The target is a thioesterase-like superfamily protein from Brucella. Its binding site is largely helical, with smaller contributions from a strand and a loop, and the binder is a 118-residue nanobody (VHH).

Target sequence: MGHVNNAVYLRWVQEAVISYWQAKSSIENQAQLLWVALKHEISYHAPLFLNDSVEALVTATGMKGSRAFFTTTIKRSDDVATEVNSSWCCVDAETRRPRRIDENIARIFLPG

Starting nanobody sequence: EVQLVESGGGLVQPGGSLRLSCAASDYSSGIYLNGWYRQAPGKGREFVAAIKVDGGTAYADSVKGRFTISRDNSKNTVYLQMNSLRAEDTAVYYCAALEFKYTITMYWGQGTQVTVSS

Residues are numbered sequentially along each chain, not by an antibody scheme. All structures and binding outcomes described here are computed predictions, with no experimental measurements behind them.

In the starting model, CDR1 and CDR2 meet the target between Gln22 and Ala31, while CDR3 reaches target Arg11, Gln14, Glu15, Ile18, Leu34 and Ala93. The nanobody framework contributes through Tyr37, Arg45 and Phe47. Each variant is made from, and compared with, the working design, meaning the best design up to that point. All swaps are in the nanobody.

The first variant combines Leu33Arg in CDR1 with Tyr59Ile in CDR2. Leu33 rests against target Gln30 and Ala31, whereas Tyr59 only grazes target Glu28. The affinity prediction is a steep decline from the starting design. The variant cannot be placed reliably on the target, so its contacts are unknown. A long, charged arginine may fit poorly where leucine sits, but the effects of the two swaps cannot be separated.

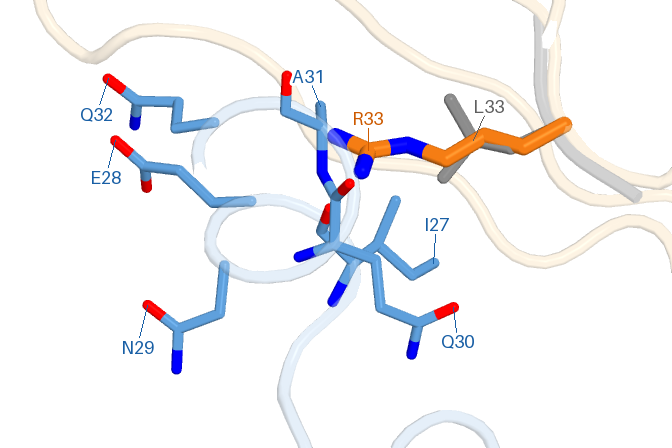
Leu33Arg is laid onto the earlier pose, with the old side chain in gray, the new one in orange and target residues Ile27 to Gln32 in blue. Each close-up shows one of several predicted models, with close polar atoms joined by dashes; the text counts only contacts that most of the models share.

Leu33Tyr, made alone, puts an aromatic ring in place of the same leucine beside target Gln30 and Ala31. The change seems to hurt predicted binding badly. No dependable bound arrangement emerges. Tyrosine is larger and more rigid than leucine, which suggests that this part of the target helix needs a particular shape as well as nonpolar surface.

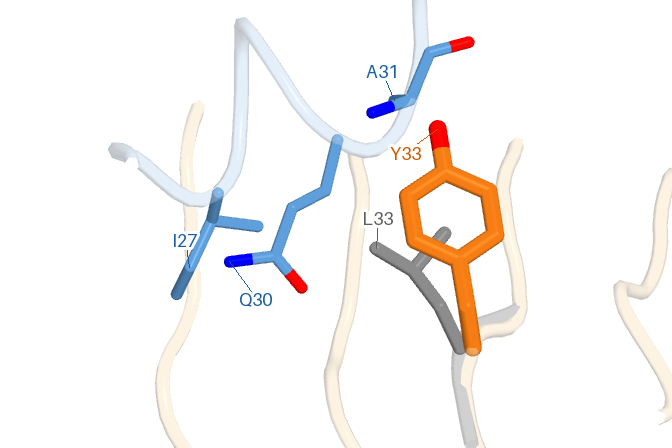
Leu33Tyr is overlaid on the earlier pose beside target Ile27, Gln30 and Ala31.

Ala50Phe enlarges a CDR2 residue that lies just within reach of target Ile27 and Ala31. Once it is introduced, the modelled interaction weakens. The position of the nanobody on the target becomes uncertain, perhaps because a space that holds a methyl group has no room for an added phenyl ring.

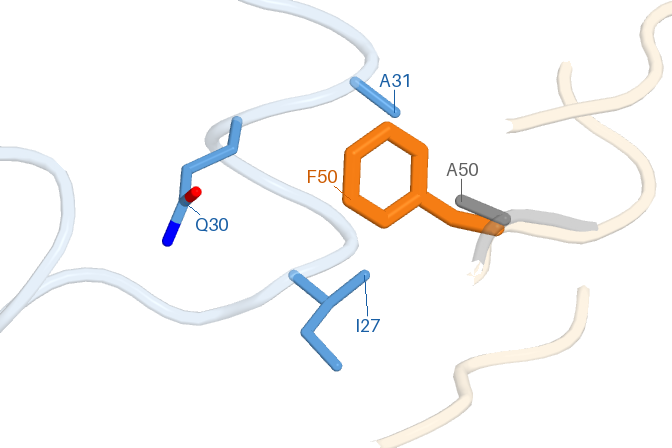
Ala50Phe is shown on the earlier pose with target Ile27, Gln30 and Ala31.

The next variant pairs Thr57Gly in CDR2 with Leu98Trp in CDR3. Thr57 brushes target Ile27, and Leu98 lies against target Leu34. Predicted affinity goes up, and this variant becomes the working design. Trp98 now leans on target Ala31, Gly57 remains in marginal contact with Ile27, and framework Tyr37 gains a contact with target Glu94. The broad indole may fill the space beside Ala31 better than leucine does, although the gain could come from either swap or from both.

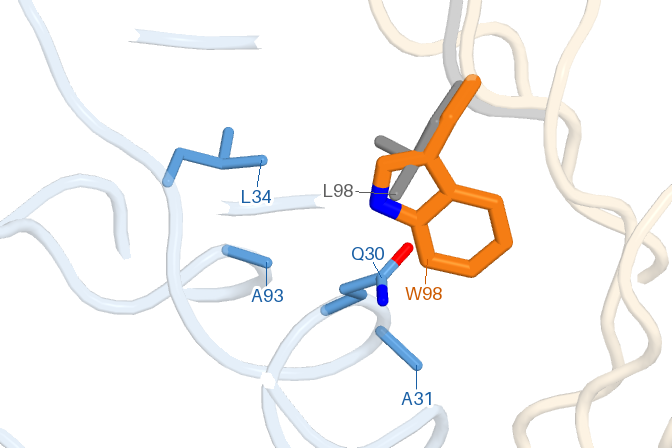
Leu98Trp is shown with target Gln30, Ala31, Leu34 and Ala93.

Lys52Ile changes a CDR2 lysine that lies against target Ile27. Its hydrogen bond to the backbone of target Gln22, present in the starting model, is no longer seen in the working design. The swap probably leaves the nanobody binding less tightly, according to the prediction. Ile52 still meets Ile27, so the contacts do not explain the decline. The flexible, charge-tipped lysine may suit this spot better than a shorter, branched hydrocarbon.

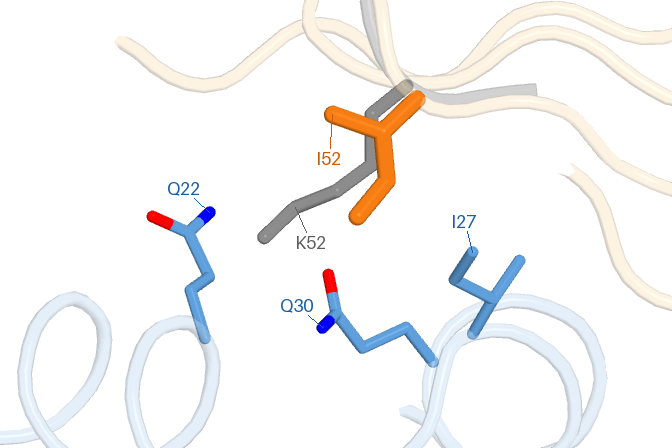
Lys52Ile is shown with target Gln22, Ile27 and Gln30.

Gly56Phe adds a ring at a CDR2 position that only skims target Ile27. Computed affinity shows a decline from the working design. Phe56 makes no more of Ile27 than glycine does, and nanobody Ala58 loses its contact with target Glu28. The bulky ring may disturb the loop while offering little packing in return.

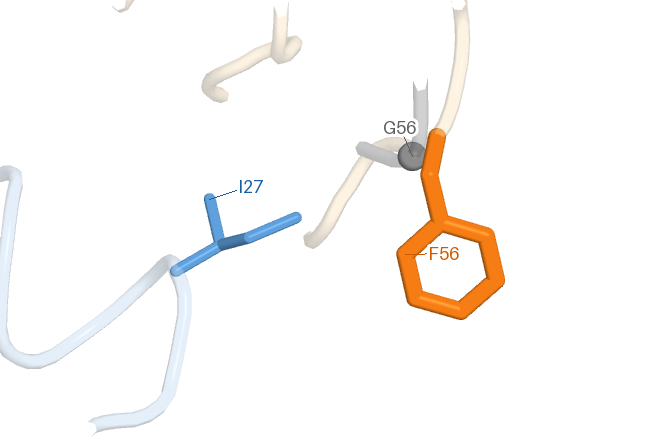
Gly56Phe is shown beside target Ile27.

Leu33Tyr is now made in the background carrying Gly57 and Trp98, again replacing the leucine that contacts target Gln30 and Ala31. In the prediction, the change appears to hurt severely. There is no trustworthy model of the complex. The same result in both backgrounds suggests that the difficulty lies with tyrosine at this position.

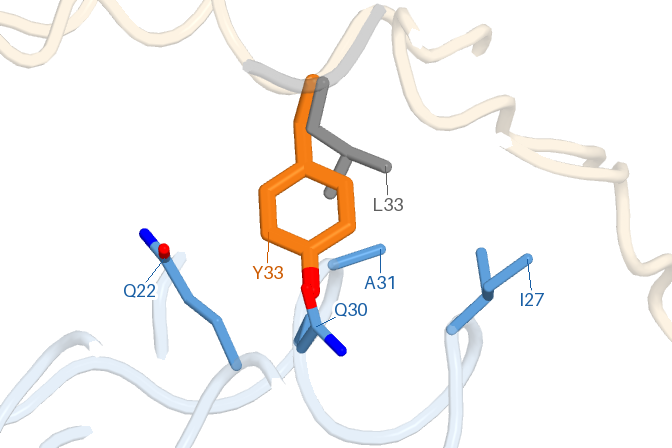
Leu33Tyr is placed on the earlier pose with target Gln22, Ile27, Gln30 and Ala31.

Another variant joins Leu33Arg to Tyr102His in CDR3. Leu33 sits on target Gln30 and Ala31, while Tyr102 lies against target Arg11 and hydrogen bonds through its backbone to target Gln14. With both swaps introduced, the predicted interaction weakens greatly. No bound position can be assigned with confidence. Arg33 is the natural suspect, since both variants containing it fare so poorly, but His102 may contribute too.

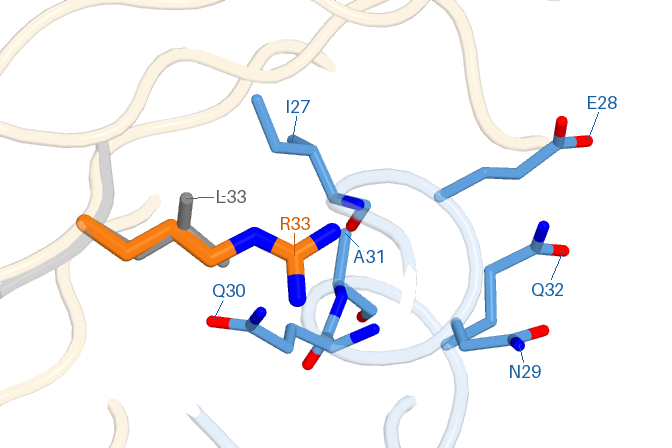
Leu33Arg is superimposed on the earlier pose near target residues Ile27 to Gln32.

Gly56Thr puts a small, branched, polar side chain where glycine is at the fringe of target Ile27. Predicted affinity stays about the same, and the working design keeps Gly56. Thr56 makes fuller contact with Ile27, while the contact between nanobody Ala58 and target Glu28 disappears. The Phe56 variant loses that contact as well, so the difference between them may lie in threonine's smaller size or its closer packing.

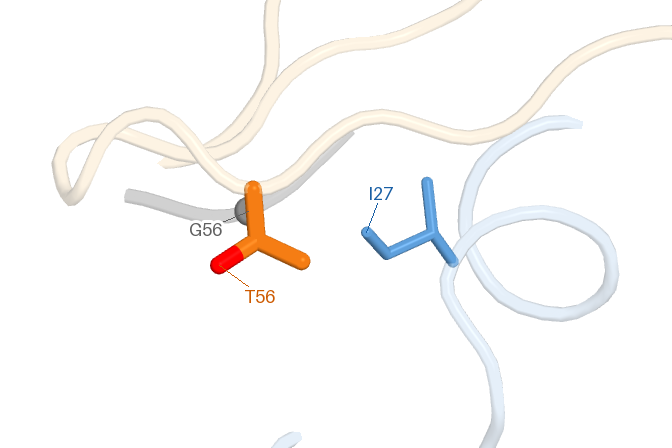
Gly56Thr is shown next to target Ile27.

Tyr102Trp enlarges the CDR3 aromatic residue that meets target Arg11 and Gln14. The model suggests that this leaves the nanobody binding about as tightly as before, and the swap is not retained. Trp102 preserves both the packing against Arg11 and the backbone hydrogen bond to Gln14. Either ring can offer a flat face to arginine, and a main-chain bond needs no particular side chain, which plausibly explains the tolerance.

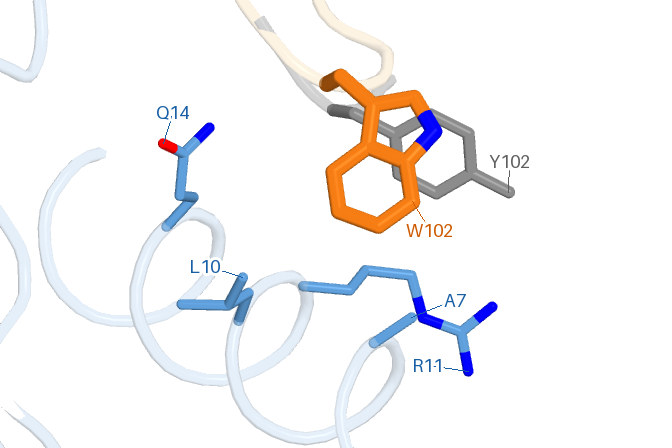
Tyr102Trp is shown with target Ala7, Leu10, Arg11 and Gln14.

Gly57Ile places a branched hydrophobic side chain where glycine lightly touches target Ile27. The predicted result is a decline in affinity from the working design. Ile57 still only grazes Ile27, and packing is lost elsewhere, between nanobody Tyr37 and target Glu94 and between nanobody Ala58 and target Glu28. These losses suggest that isoleucine shifts the way the nanobody is seated.

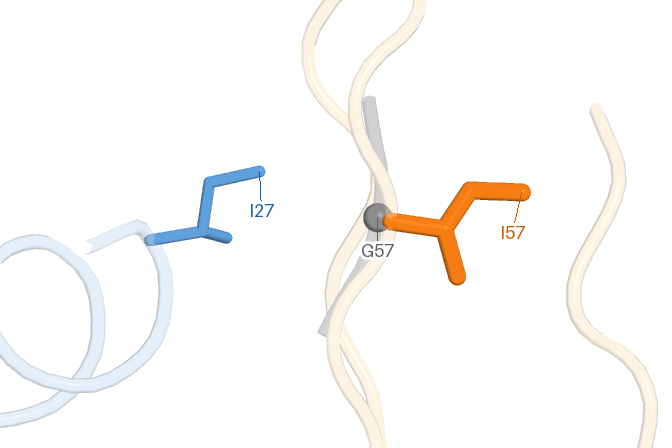
Gly57Ile is shown beside target Ile27.

Leu33Pro substitutes a cyclic residue for the leucine against target Gln30 and Ala31. The change seems to do great harm to predicted binding, and the modelled complex is too uncertain to interpret. Proline has a shorter reach than leucine, lacks a backbone NH and restricts the main chain, so it may both remove packing and distort CDR1.

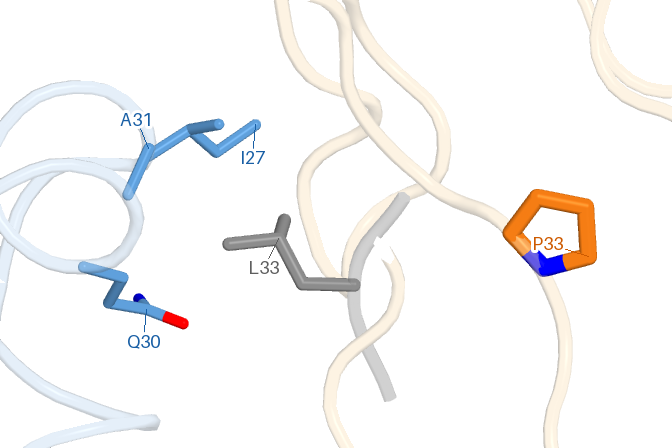
Leu33Pro is drawn on the earlier pose with target Ile27, Gln30 and Ala31.

Ala58Gly removes the methyl group from a CDR2 residue in contact with target Ile27 and Glu28. Once it is introduced, the computed interaction strengthens, and Gly58 joins Gly57 and Trp98 in the working design. Glycine keeps only a faint contact with those target residues, but the backbone of neighbouring nanobody Tyr59 now hydrogen bonds to Glu28. A smaller, more flexible residue probably lets the main chain approach the glutamate, exchanging modest packing for a polar bond.

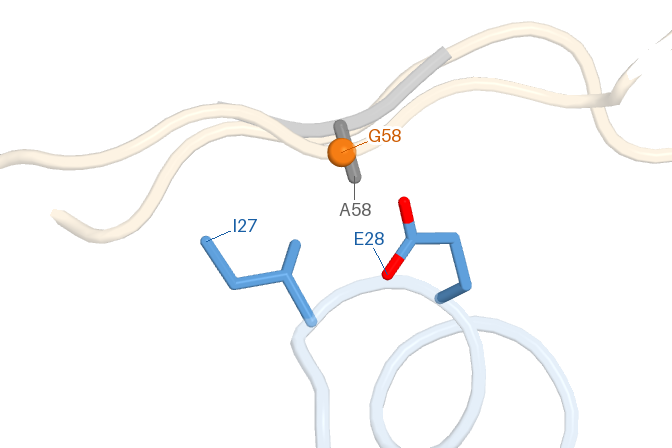
Ala58Gly is shown with target Ile27 and Glu28.

Tyr32Gln replaces a CDR1 aromatic residue that rests on target Gln22. Predicted affinity for this variant rises, and the swap is carried into the working design. Nanobody Gln32 forms a hydrogen bond with Gln22. In CDR3, Trp98 gains a hydrogen bond to the backbone of target Gln30, and Phe100 trades its contact with target Glu15 for one with Gln22. An amide can both donate and accept hydrogen bonds, making glutamine a good partner for another glutamine, and removal of the ring may also let CDR3 settle differently.

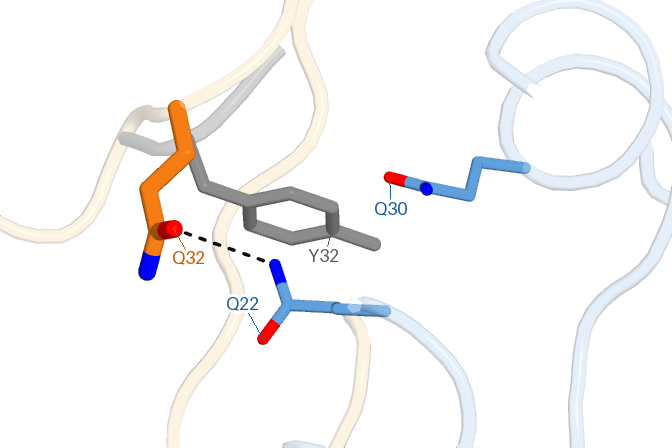
Tyr32Gln is shown with target Gln22 and Gln30.

Ser28Thr adds a methyl group to a CDR1 residue with no persistent target contact. The nanobody is expected to bind about as tightly as before, and Ser28 stays. Threonine does not engage the target either, consistent with a conservative swap away from the interface.

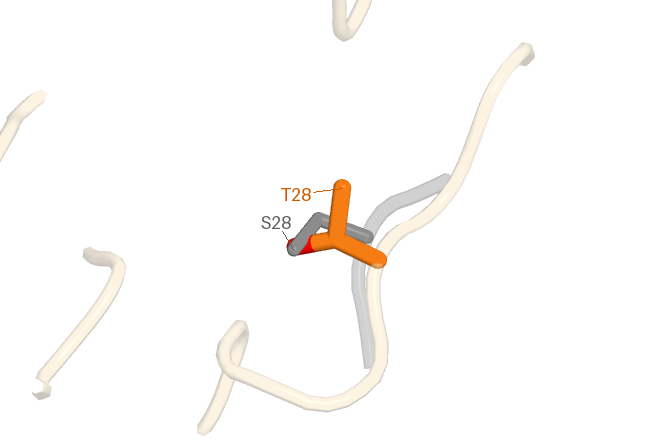
Ser28Thr is shown with no target residue near enough to draw.

Val53Thr exchanges a methyl for a hydroxyl in CDR2, at another position without a stable contact to the target. Computed affinity shows no real departure from the working design, which retains Val53. Thr53 also finds no lasting partner, and its similar shape probably leaves the loop much as it is.

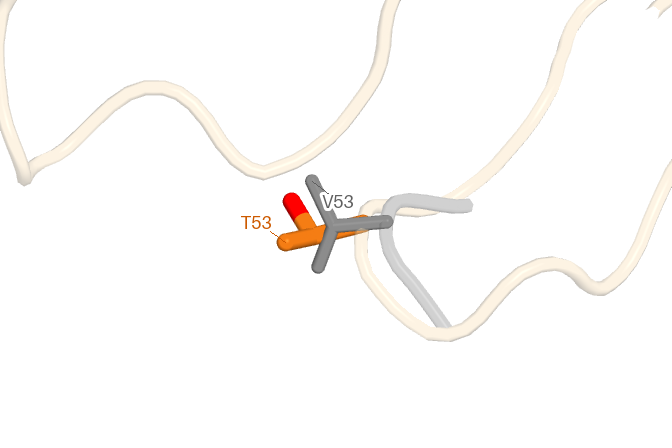
Val53Thr is shown with no target residue in drawing range.

Gly57Val returns to the glycine at the edge of target Ile27. The change seems to do next to nothing to predicted binding and is not adopted. Val57 has the same glancing contact with Ile27. The contrast with isoleucine may reflect valine's smaller size or the altered background, which now includes Gly58 and Gln32 in the nanobody. In either case, glycine does not appear essential at position 57.

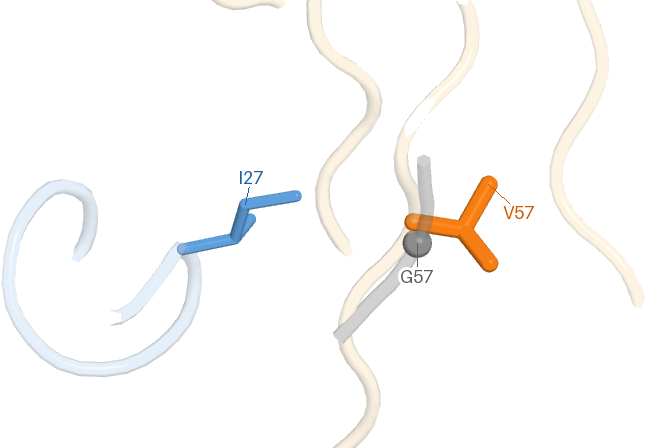
Gly57Val is shown next to target Ile27.

Lys52Leu is combined with Tyr102His. Lys52 contacts target Ile27, and Tyr102 lies against target Arg11 with its backbone bonded to target Gln14. When these swaps are introduced, the modelled interaction weakens sharply, and no reliable complex is obtained. Lysine has already proved preferable to one branched hydrophobic residue at position 52, and histidine may cover Arg11 less well than tyrosine or tryptophan. Neither swap is tested alone, so their shares of the loss are unknown.

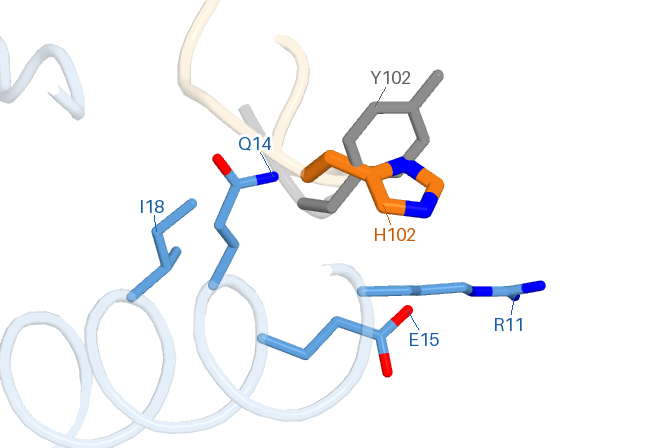
Tyr102His is shown with target Arg11, Gln14, Glu15 and Ile18.

Trp98Phe and Met106Leu are made together in CDR3. Trp98 rests on target Ala31 and hydrogen bonds to the backbone of target Gln30, while Met106 now spans target Leu34 and Ala93. The pair probably leaves the nanobody binding less tightly, by prediction, and is not kept. Phe98 contacts Ala31 and Leu34 but has no ring NH to donate to Gln30, and Leu106 keeps Ala93 while losing Leu34. The missing hydrogen bond, the shorter reach of leucine, or both could account for the decline.

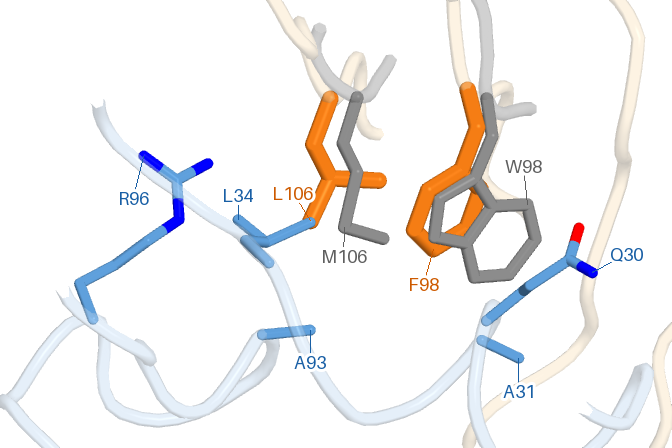
Trp98Phe and Met106Leu are shown with target Gln30, Ala31, Leu34, Ala93 and Arg96.

The best design overall carries Tyr32Gln, Thr57Gly, Ala58Gly and Leu98Trp. It is predicted to bind far better than the starting nanobody, and its interface is modelled with confidence.

Final nanobody sequence: EVQLVESGGGLVQPGGSLRLSCAASDYSSGIQLNGWYRQAPGKGREFVAAIKVDGGGGYADSVKGRFTISRDNSKNTVYLQMNSLRAEDTAVYYCAAWEFKYTITMYWGQGTQVTVSS

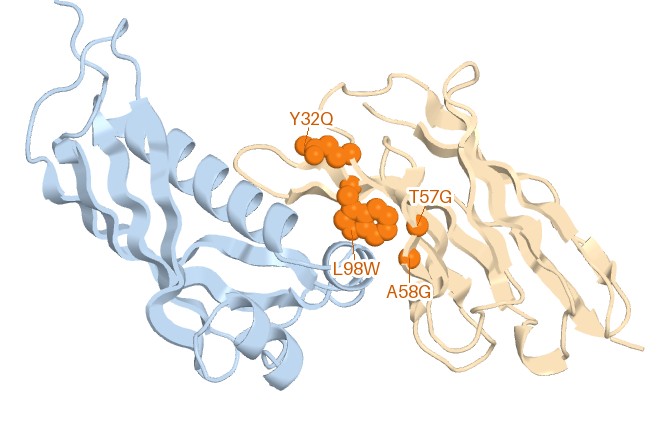
The whole final complex is shown with the target in pale blue, the nanobody in pale orange and the side chains that differ from the start as orange spheres.

The predictions favor a binder that fits closely around the target's helical stretch from Ile27 to Gln32. Leucine at nanobody position 33 covers target Gln30 and Ala31, and tryptophan at 98 offers both a broad ring for Ala31 and a donor for the Gln30 backbone, although position 98 is only ever changed alongside another. In CDR2, the models prefer lysine at 52 against target Ile27 and glycine at 58, which appears to let the Tyr59 backbone reach target Glu28. Framework Tyr37, Arg45 and Phe47 extend the interface over target Glu28, Ala31, Gln32 and Glu94, but alternatives to them are untested.

Along the target helix from Arg11 to Gln22, the predictions favor glutamine at nanobody position 32 as a hydrogen-bonding partner for Gln22, and accept either tyrosine or tryptophan at 102 against Arg11. Nanobody Phe100 and Ile104 supply nonpolar cover for target Ile18, and Met106 bridges target Leu34 and Ala93. Modest swaps at nanobody positions 28, 53, 56 and 57 can be neutral. The changes to avoid are tyrosine, proline and probably arginine at 33, phenylalanine at 50 or 56, isoleucine at 57 and branched hydrophobic residues at 52. Histidine at 102 and the pairing of Phe98 with Leu106 also call for caution, although the predictions against them come only from combined swaps.